The target was a phage-like protein from Lactobacillus, possibly a single domain of it.

Target sequence: MNLPKLDRAKTYENVRYFFKNNKTFDHYLEFSGENRFDIKSPRLEPTGTNKINFNTKENEMMKILHAQKIVYCVCVAINQCMNSPRRPYKKILIENFINLNTVSDISSMIGYSFSRTYRFKKEACIEFAQRFWVVQYQNNVSDVINLLAFNDHTPVKDM

Starting minibinder sequence: MNVKDAVIAVAEFVDENPQLSDEVVEELKEILTEVEKAYDENPTPENEQDLIDFLLGLIEYYGQ

Folding the sequences together gives this model.
Amino acid sequence: MNLPKLDRAKTYENVRYFFKNNKTFDHYLEFSGENRFDIKSPRLEPTGTNKINFNTKENEMMKILHAQKIVYCVCVAINQCMNSPRRPYKKILIENFINLNTVSDISSMIGYSFSRTYRFKKEACIEFAQRFWVVQYQNNVSDVINLLAFNDHTPVKDM
Amino acid sequence: MNVKDAVIAVAEFVDENPQLSDEVVEELKEILTEVEKAYDENPTPENEQDLIDFLLGLIEYYGQ
């Protein structure tokens, strides 16, 4: 039996787009009211301070709570990523996507060449996508954001 | 070959391969900007060769 193989290139592209300036993550940050710099800090769970109202603004409040939960899951997923001298994935994710430092800046911080740092970034994005998927389910996210891609030539028959 | 030559080679590769997705094209353009910055900040022969090899490797990877 063969499991679907992760399309690492497409998964990396999905993570890049998710964090791209003025795209998915920035949109959720804006709606959530969360501060970008708080993402790198551990926290217990999202803050759900809005009460349920019976009027037409209930959908707007649910969008805010959803955004807060997504931002929380991003924070948890980044903090779960490996962070050792040989696999500095959490450091790279924080510096590149949260602190907005370039791969060149990060290369100097972690003591690796540009090309090696770029390869680590791709690996870090793939680990993030896997952890972010799981963390969203663990936190009962209703509209899960799936960054994982799989090769579309799934086995036609048994393997 | 120098870094500038490799940057031009990637740009030409992008132009010659319209089958590349918009996301790949955008990534390659962002990489060129980052490589130019990386060279400007550390213009040693060793860093230049690392950047050249990296850019040529991208052409090989996406040219499959």
């Amino acid at each position: 039996m063969n499991l679907p193989k992760l399309d690492r290139a497409k998964t990396y592209e999905n993570v890049r787009y998710f964090f791209k300036n003025n795209k998915t993550f920035d949109h959720y940050l804006e709606f959530s009211g969360e501060n970008r710099f708080d993402i790198k800090s551990p926290r217990l769970e999202p803050t759900g301070t809005n009460k349920i109202n019976f009027n037409t603004k209930e959908n707007e409040m649910m969008k805010i709570l959803h955004a807060q939960k997504i931002v929380y899951c991003v924070c948890v997923a980044i903090n779960q990523c490996m962070n050792s001298p040989r696999r500095p994935y959490k450091k790279i994710l924080i510096e590149n996507f949260i602190n907005l430092n370039t791969v060149s800046d990060i290369s100097s911080m972690i003591g690796y060449s540009f090309s090696r740092t770029y390869r680590f970034k791709k690996e870090a994005c793939i680990e993030f996508a896997q952890r972010f998927w799981v963390v969203q389910y663990q936190n009962n996210v209703s509209d899960v954001i799936n960054l994982l891609a799989f090769n579309d030539h799934t086995p036609v028959k048994d393997m | 070959m120098n870094v500038k030559d490799a940057v031009i080679a990637v740009a030409e590769f992008v132009d010659e391969n319209p089958q590349l997705s918009d996301e790949v094209v955008e990534e390659l353009k962002e990489i060129l900007t980052e490589v130019e910055k990386a060279y400007d900040e550390n213009p040693t022969p060793e860093n230049e060769q690392d950047l050249i090899d990296f850019l040529l490797g991208l052409i090989e990877y996406y040219g499959q």

All structures here were computed, and every gain, loss or unchanged result is an estimate from those computations rather than a measurement.

## Mutant 1

Binding was evaluated for Glu27Tyr + Glu30Asp + Phe54Met, which was predicted to hurt it badly. In the binder's second helix, Glu27 had rested on target Arg16 and hydrogen-bonded to Tyr118, while Glu30 formed a salt bridge with Arg16. Phe54, in the third helix, had packed against target Phe114, Ser115 and Tyr118. The mutant could not be placed reliably on the target. A shorter acid and a lost aromatic ring were both plausible costs, but their effects could not be separated from that of the tyrosine.

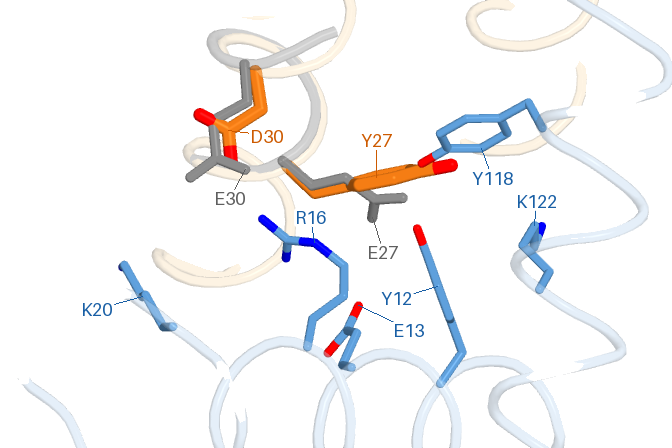
Glu27Tyr and Glu30Asp overlaid on the earlier pose near target Arg16 and Tyr118, with old side chains gray, new ones orange and target residues blue. Dashes in these pictures mark polar contacts in a single prediction; the description keeps to bonds found in a majority of the models.

## Mutant 2

Under Glu27Lys, the modelled interface became much weaker, and no dependable bound structure emerged. Glu27 had sat near the like-charged target Glu13, so a charge reversal might have seemed attractive. However, it had also lain against target Arg16, which probably made a positive charge unwelcome.

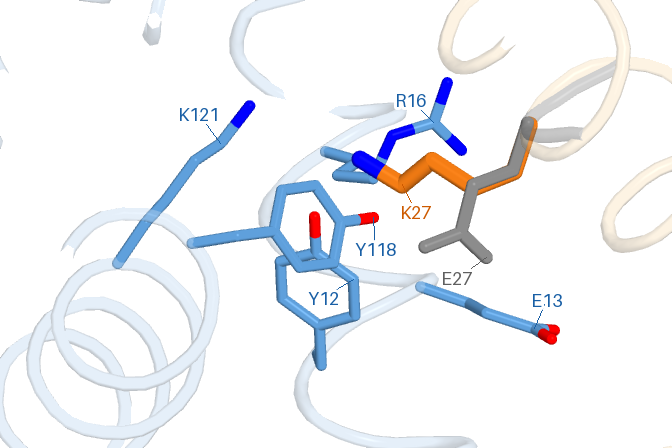
Glu27Lys overlaid on the earlier pose beside target Glu13, Arg16 and Tyr118.

## Mutant 3

With Ile31Met + Glu34Met + Glu41His, the binder was expected to bind far less tightly. All three positions lay along its second helix. Ile31 had packed on target Tyr118, and Glu34 had touched Val103 and Phe114 while hydrogen-bonding to the Val103 backbone. Glu41 had hydrogen-bonded to target Ser104. Methionine could not replace a carboxylate's polar interactions, but with three substitutions and no trustworthy complex, the cause stayed open.

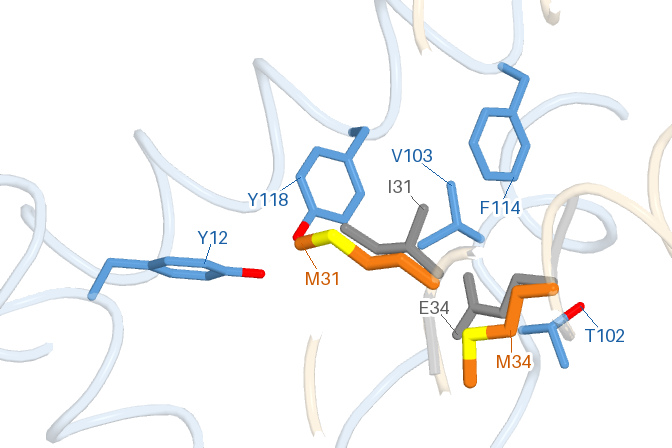
Glu34Met and Ile31Met overlaid on the earlier pose near target Val103, Phe114 and Tyr118.

## Mutant 4

The binder was altered by Leu51Gln, and its predicted grip loosened sharply. Leu51, in the third helix, had been one of several binder side chains around target Phe114. The mutant had no well-defined binding mode. A polar amide probably suited that aromatic ring poorly, and it may also have disturbed packing between the binder's own helices.

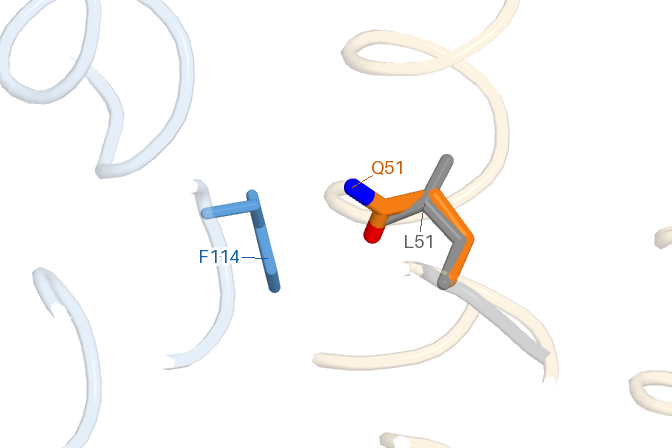
Leu51Gln overlaid on the earlier pose next to target Phe114.

## Mutant 5

With the running best as the baseline, Lys37Arg + Asp50Gln + Phe54Glu greatly lowered the predicted affinity. Binder Lys37 had made a hydrogen bond to target Thr102 and a salt bridge to Asp105. Binder Asp50 had hydrogen-bonded to both the backbone and side chain of target Ser115. No convincing complex was obtained. Putting a charge where Phe54 had covered two target aromatic rings looked the harshest change, although it was not isolated.

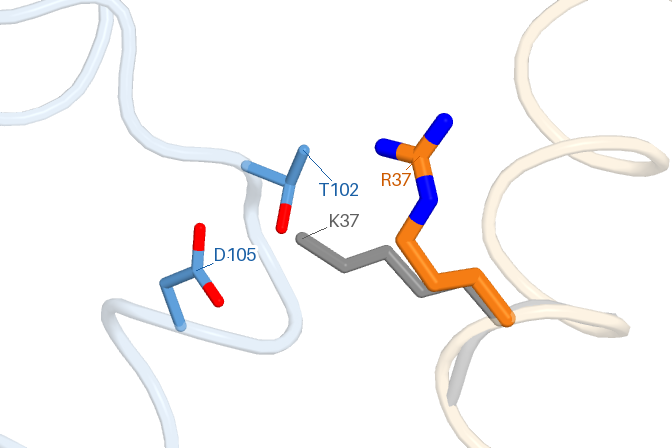
Lys37Arg overlaid on the earlier pose near target Thr102 and Asp105.

## Mutant 6

Predicted binding after Glu23Ser was on par with that of the running best. Glu23, early in the second helix, had only grazed target Glu13, Arg16 and Tyr17. Serine nestled against Glu13 and hydrogen-bonded to both it and Arg16, with a further bond from its backbone to Arg16. Such exposed hydrogen bonds compete with water, which may explain why they added so little. The starting design remained the running best.

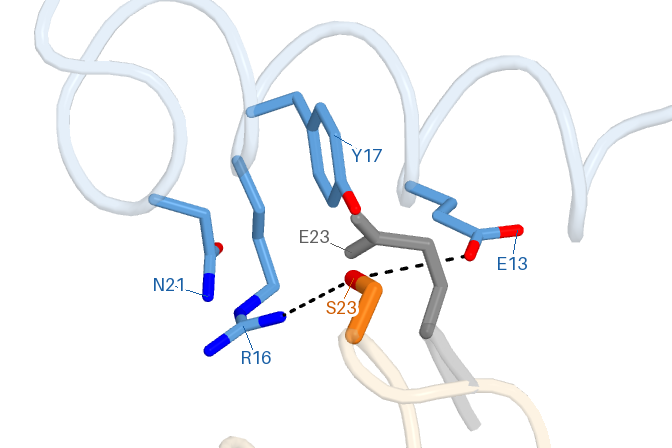
Glu23Ser with target Glu13, Arg16 and Tyr17.

## Mutant 7

Binding was evaluated for Ala38Gln, which hurt it in the prediction. Like the alanine, the glutamine packed on target Phe114, and it added a hydrogen bond to Ser104. Elsewhere, binder Glu23 gained contacts with target Glu13 and Arg16, and Glu34 bonded to the Ser104 backbone. However, binder Lys37, Glu41 and Asp50 lost their hydrogen bonds to Thr102, Ser104 and the Ser115 backbone, respectively. The larger side chain seemed to shift a closely fitted patch, so it was not kept.

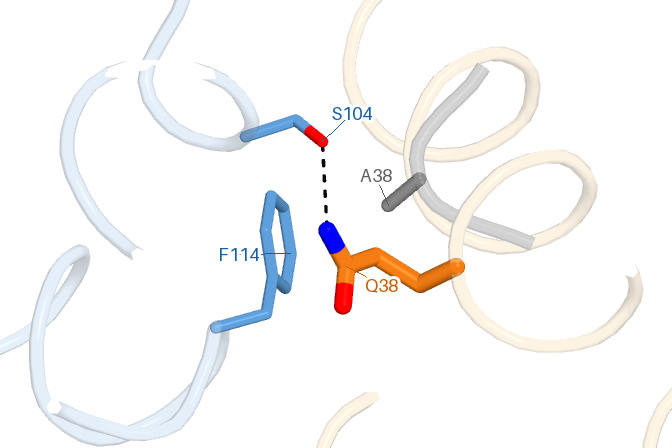
Ala38Gln with target Ser104 and Phe114.

## Mutant 8

Under Glu27Met, the modelled interface became stronger. Methionine gave up the hydrogen bond to target Tyr118, but kept the packing on Arg16 and reached Tyr12. It also removed the negative charge beside target Glu13. Binder Glu30 gained a salt bridge to target Lys20, while Glu34 lost touch with Val103. Taken with the lysine result, this suggested that a neutral, flexible side chain suited a site flanked by both charges. This mutant became the running best.

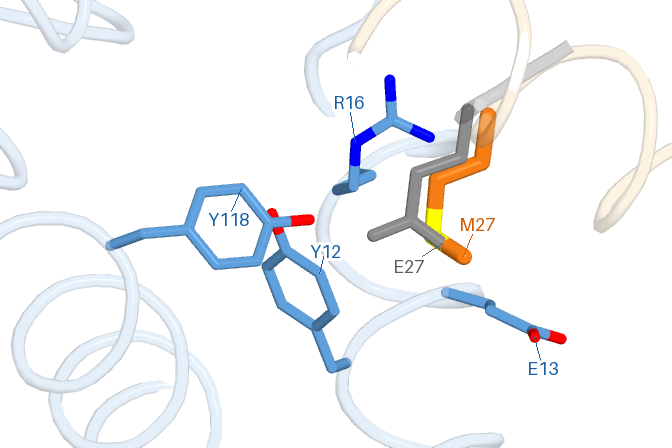
Glu27Met among target Tyr12, Glu13, Arg16 and Tyr118.

## Mutant 9

With Glu41Arg, the binder was expected to bind less tightly. Glu41 had hydrogen-bonded to target Ser104 while sitting near the like-charged Asp105. Arginine packed on Asp105, formed a salt bridge with it, and hydrogen-bonded to Ser108 and the Ser104 backbone. Meanwhile, binder Lys37 lost its own bridge to Asp105 and its packing on Thr102. The arginine apparently displaced an existing partner, and the substitution was dropped.

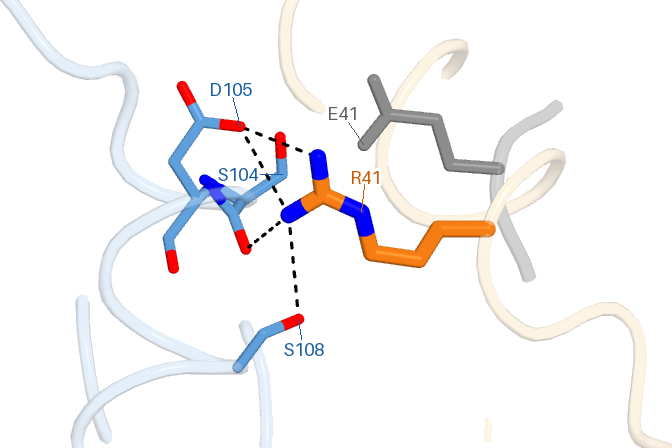
Glu41Arg with target Ser104, Asp105 and Ser108.

## Mutant 10

The binder was altered by Met27Trp + Asp50Glu + Phe54Thr, which greatly loosened its computed grip and left its placement uncertain. Tryptophan brought a rigid ring to the spot where Met27 had fitted against target Tyr12 and Arg16. Glutamate lengthened the side chain that had hydrogen-bonded to target Ser115 and the Phe114 backbone. Threonine offered much less surface to Phe114 and Tyr118 than phenylalanine had. Any of these could have contributed.

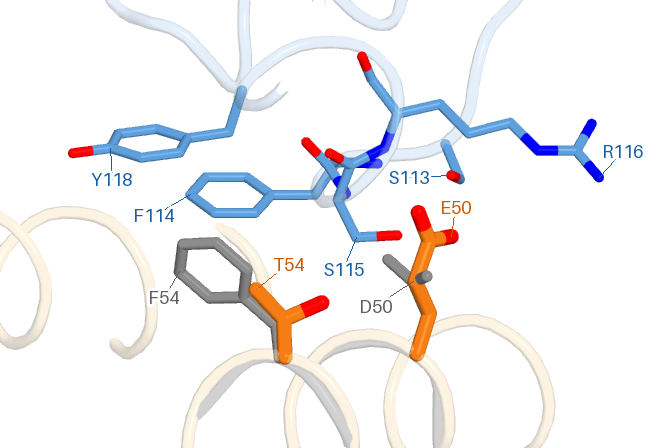
Phe54Thr and Asp50Glu overlaid on the earlier pose near target Phe114, Ser115 and Tyr118.

## Mutant 11

With the running best as the baseline, Glu34Met alone lowered the predicted affinity steeply, and no reliable complex formed in the model. By this stage, the only steady contact of binder Glu34 was packing on target Phe114. Methionine should have been able to pack there too, so that contact did not explain the loss. The result hinted that the carboxylate itself mattered.

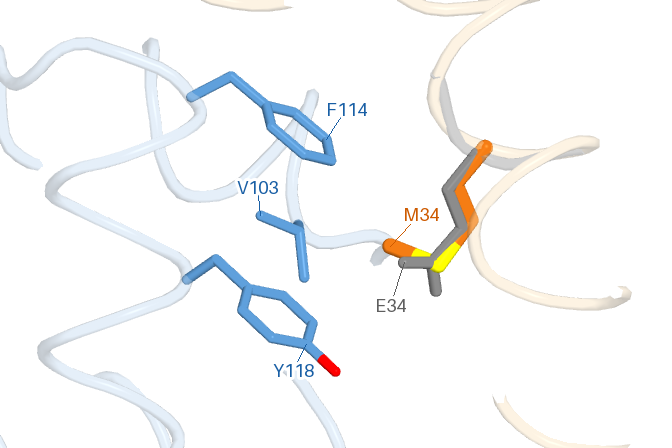
Glu34Met overlaid on the earlier pose near target Val103, Phe114 and Tyr118.

## Mutant 12

Predicted binding after Glu34Lys was far worse than that of the running best. Lysine kept a long carbon chain that could have lain on target Phe114, yet the mutant found no settled position. Both a neutral and a positive replacement had now fared badly. An acid seemed preferred, perhaps because it could accept hydrogen bonds from the target backbone, as Glu34 had at Val103 in the starting design.

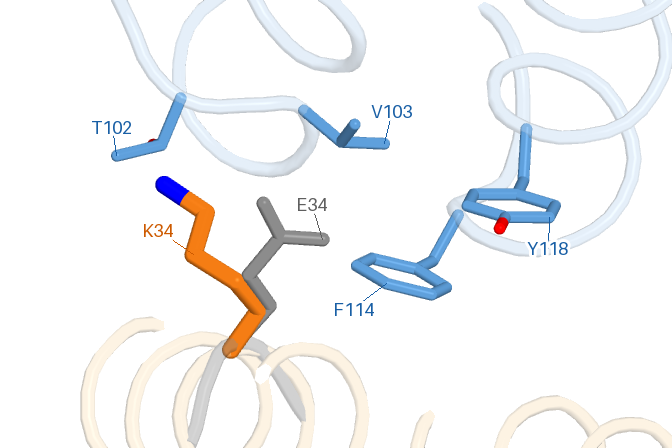
Glu34Lys overlaid on the earlier pose near target Thr102, Val103 and Phe114.

## Mutant 13

Binding was evaluated for Glu23Arg, which was predicted to help it. In the running best, binder Glu23 had formed a salt bridge with target Lys10 but lay close to Glu13. Arginine gave up that bridge, removed the like-charge pairing and packed on target Tyr17. Serine had also removed the charge without a gain, so the benefit plausibly came from a long, positive side chain lying against the aromatic ring. Arg23 joined Met27 in the running best.

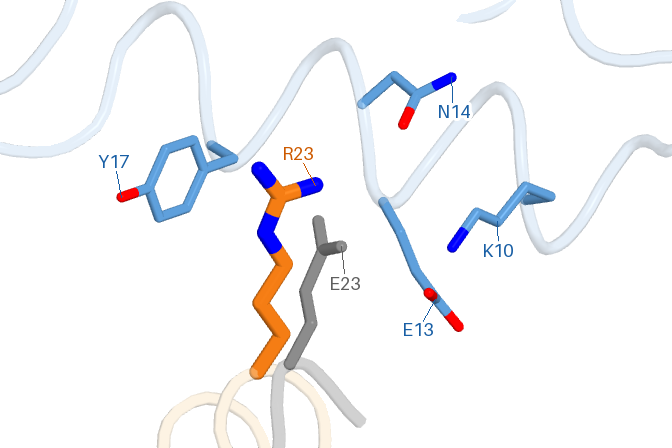
Glu23Arg with target Lys10, Glu13, Asn14 and Tyr17.

## Mutant 14

Under Glu41Arg, now on the Arg23 background, the modelled interface became weaker. The hydrogen bond to target Ser104 was lost as the arginine packed and paired with Asp105. Once again, binder Lys37 lost its salt bridge to that aspartate. The repeat supported the idea that two basic side chains were competing for one acid, and Glu41 stayed.

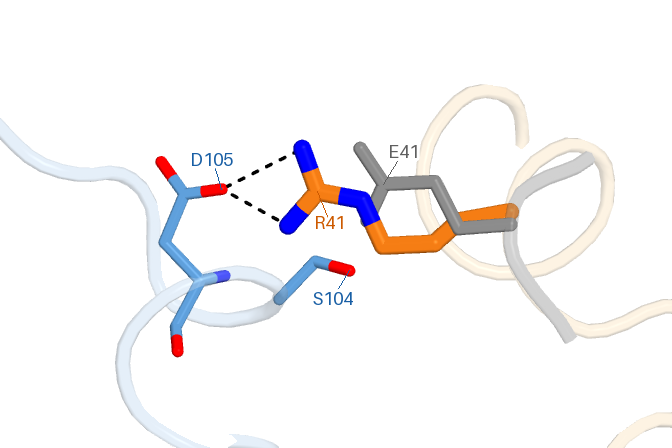
Glu41Arg with target Ser104 and Asp105.

## Mutant 15

With Lys37Pro, the binder was expected to bind less tightly. Lysine had packed on target Thr102 and paired with Asp105, whereas proline made no lasting contact. Binder Asp50 also lost its hydrogen bond to the target's Phe114 backbone. Proline lacks the backbone NH that a helix needs, so distortion of the second helix may have added to the cost. Lys37 was retained.

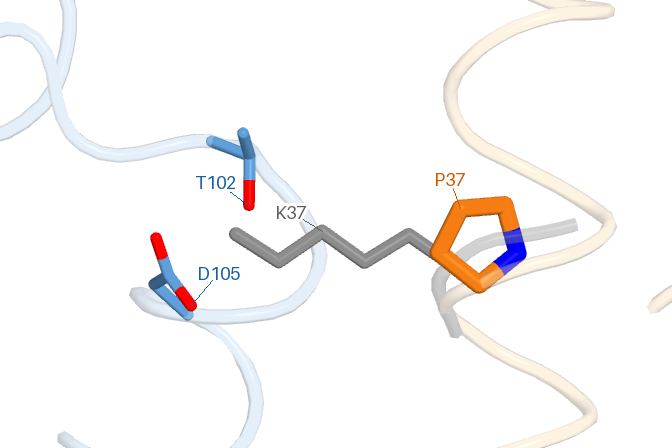
Lys37Pro with target Thr102 and Asp105.

## Mutant 16

The binder was altered by Asp22Glu + Glu34Asp + Ala38Ser, and its predicted grip tightened. Position 22 made no steady target contact before or after. Asp34 and Ser38 both packed on target Phe114, as their predecessors had, preserving an acid at one position and a small side chain at the other. Binder Lys37 gained packing on target Ser104, while Glu30 lost its bridge to Lys20 and Glu41 its hydrogen bond to Ser104. These contacts did not clearly explain the gain, and no single substitution could be credited. All three were carried forward.

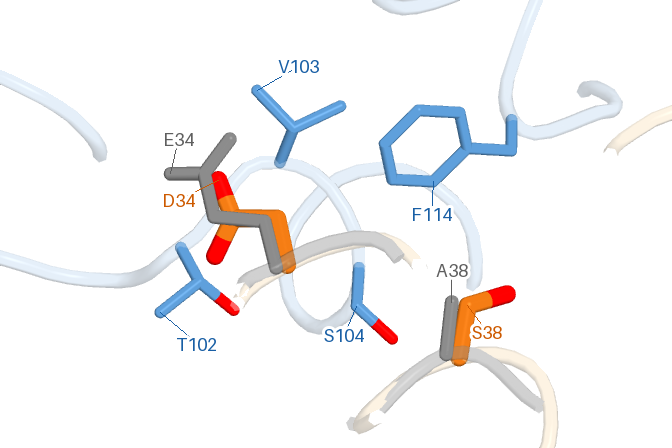
Glu34Asp and Ala38Ser near target Val103, Ser104 and Phe114.

## The final design

Mutant 16 was the best overall, differing from the start by Asp22Glu + Glu23Arg + Glu27Met + Glu34Asp + Ala38Ser. It was predicted to bind far better than the starting design, with a confidently modelled interface.

Final sequence: MNVKDAVIAVAEFVDENPQLSERVVEMLKEILTDVEKSYDENPTPENEQDLIDFLLGLIEYYGQ

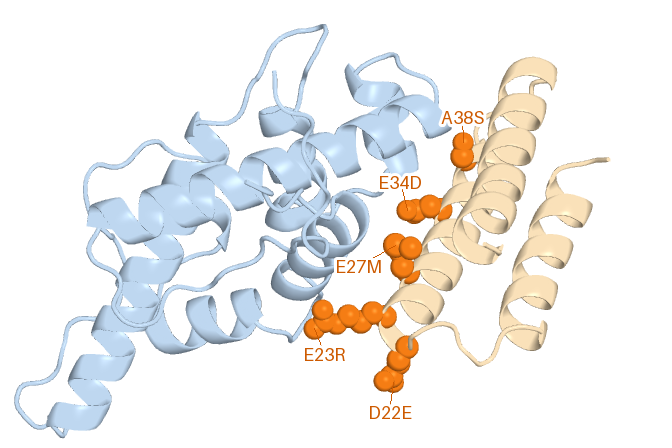
The whole final complex, with the target pale blue, the binder pale orange and the side chains that differ from the start as orange spheres.

## What this target wants

The predictions favored a close fit around target Phe114 and Tyr118, supplied by hydrophobic binder residues Ile31, Val35, Leu51 and Phe54, an acid at position 34 and a small side chain at 38. Binder Asp50 bordered this patch with hydrogen bonds to Ser115 and the adjacent backbone, and Lys37 served as the favored partner for target Asp105. The support for keeping Ile31, Asp50 and Phe54 came only from contacts and combined substitutions, and Val35 was never varied.

Along the target's other contact surface, the predictions favored neutral, flexible methionine at binder position 27, against Tyr12 and Arg16. They also favored arginine at 23, which packed on Tyr17 and hydrogen-bonded to Asn14 in the final model. Binder Glu26 and Glu30 supplied salt bridges to target Arg16, with Glu26 also reaching Lys20.

They disfavored lysine at binder position 27, loss of the acid at 34, proline at 37, a larger side chain such as glutamine at 38, a competing arginine at 41 and polar glutamine at 51. New hydrogen bonds and salt bridges were a poor guide to predicted binding when they came at the expense of a neighbor's contacts.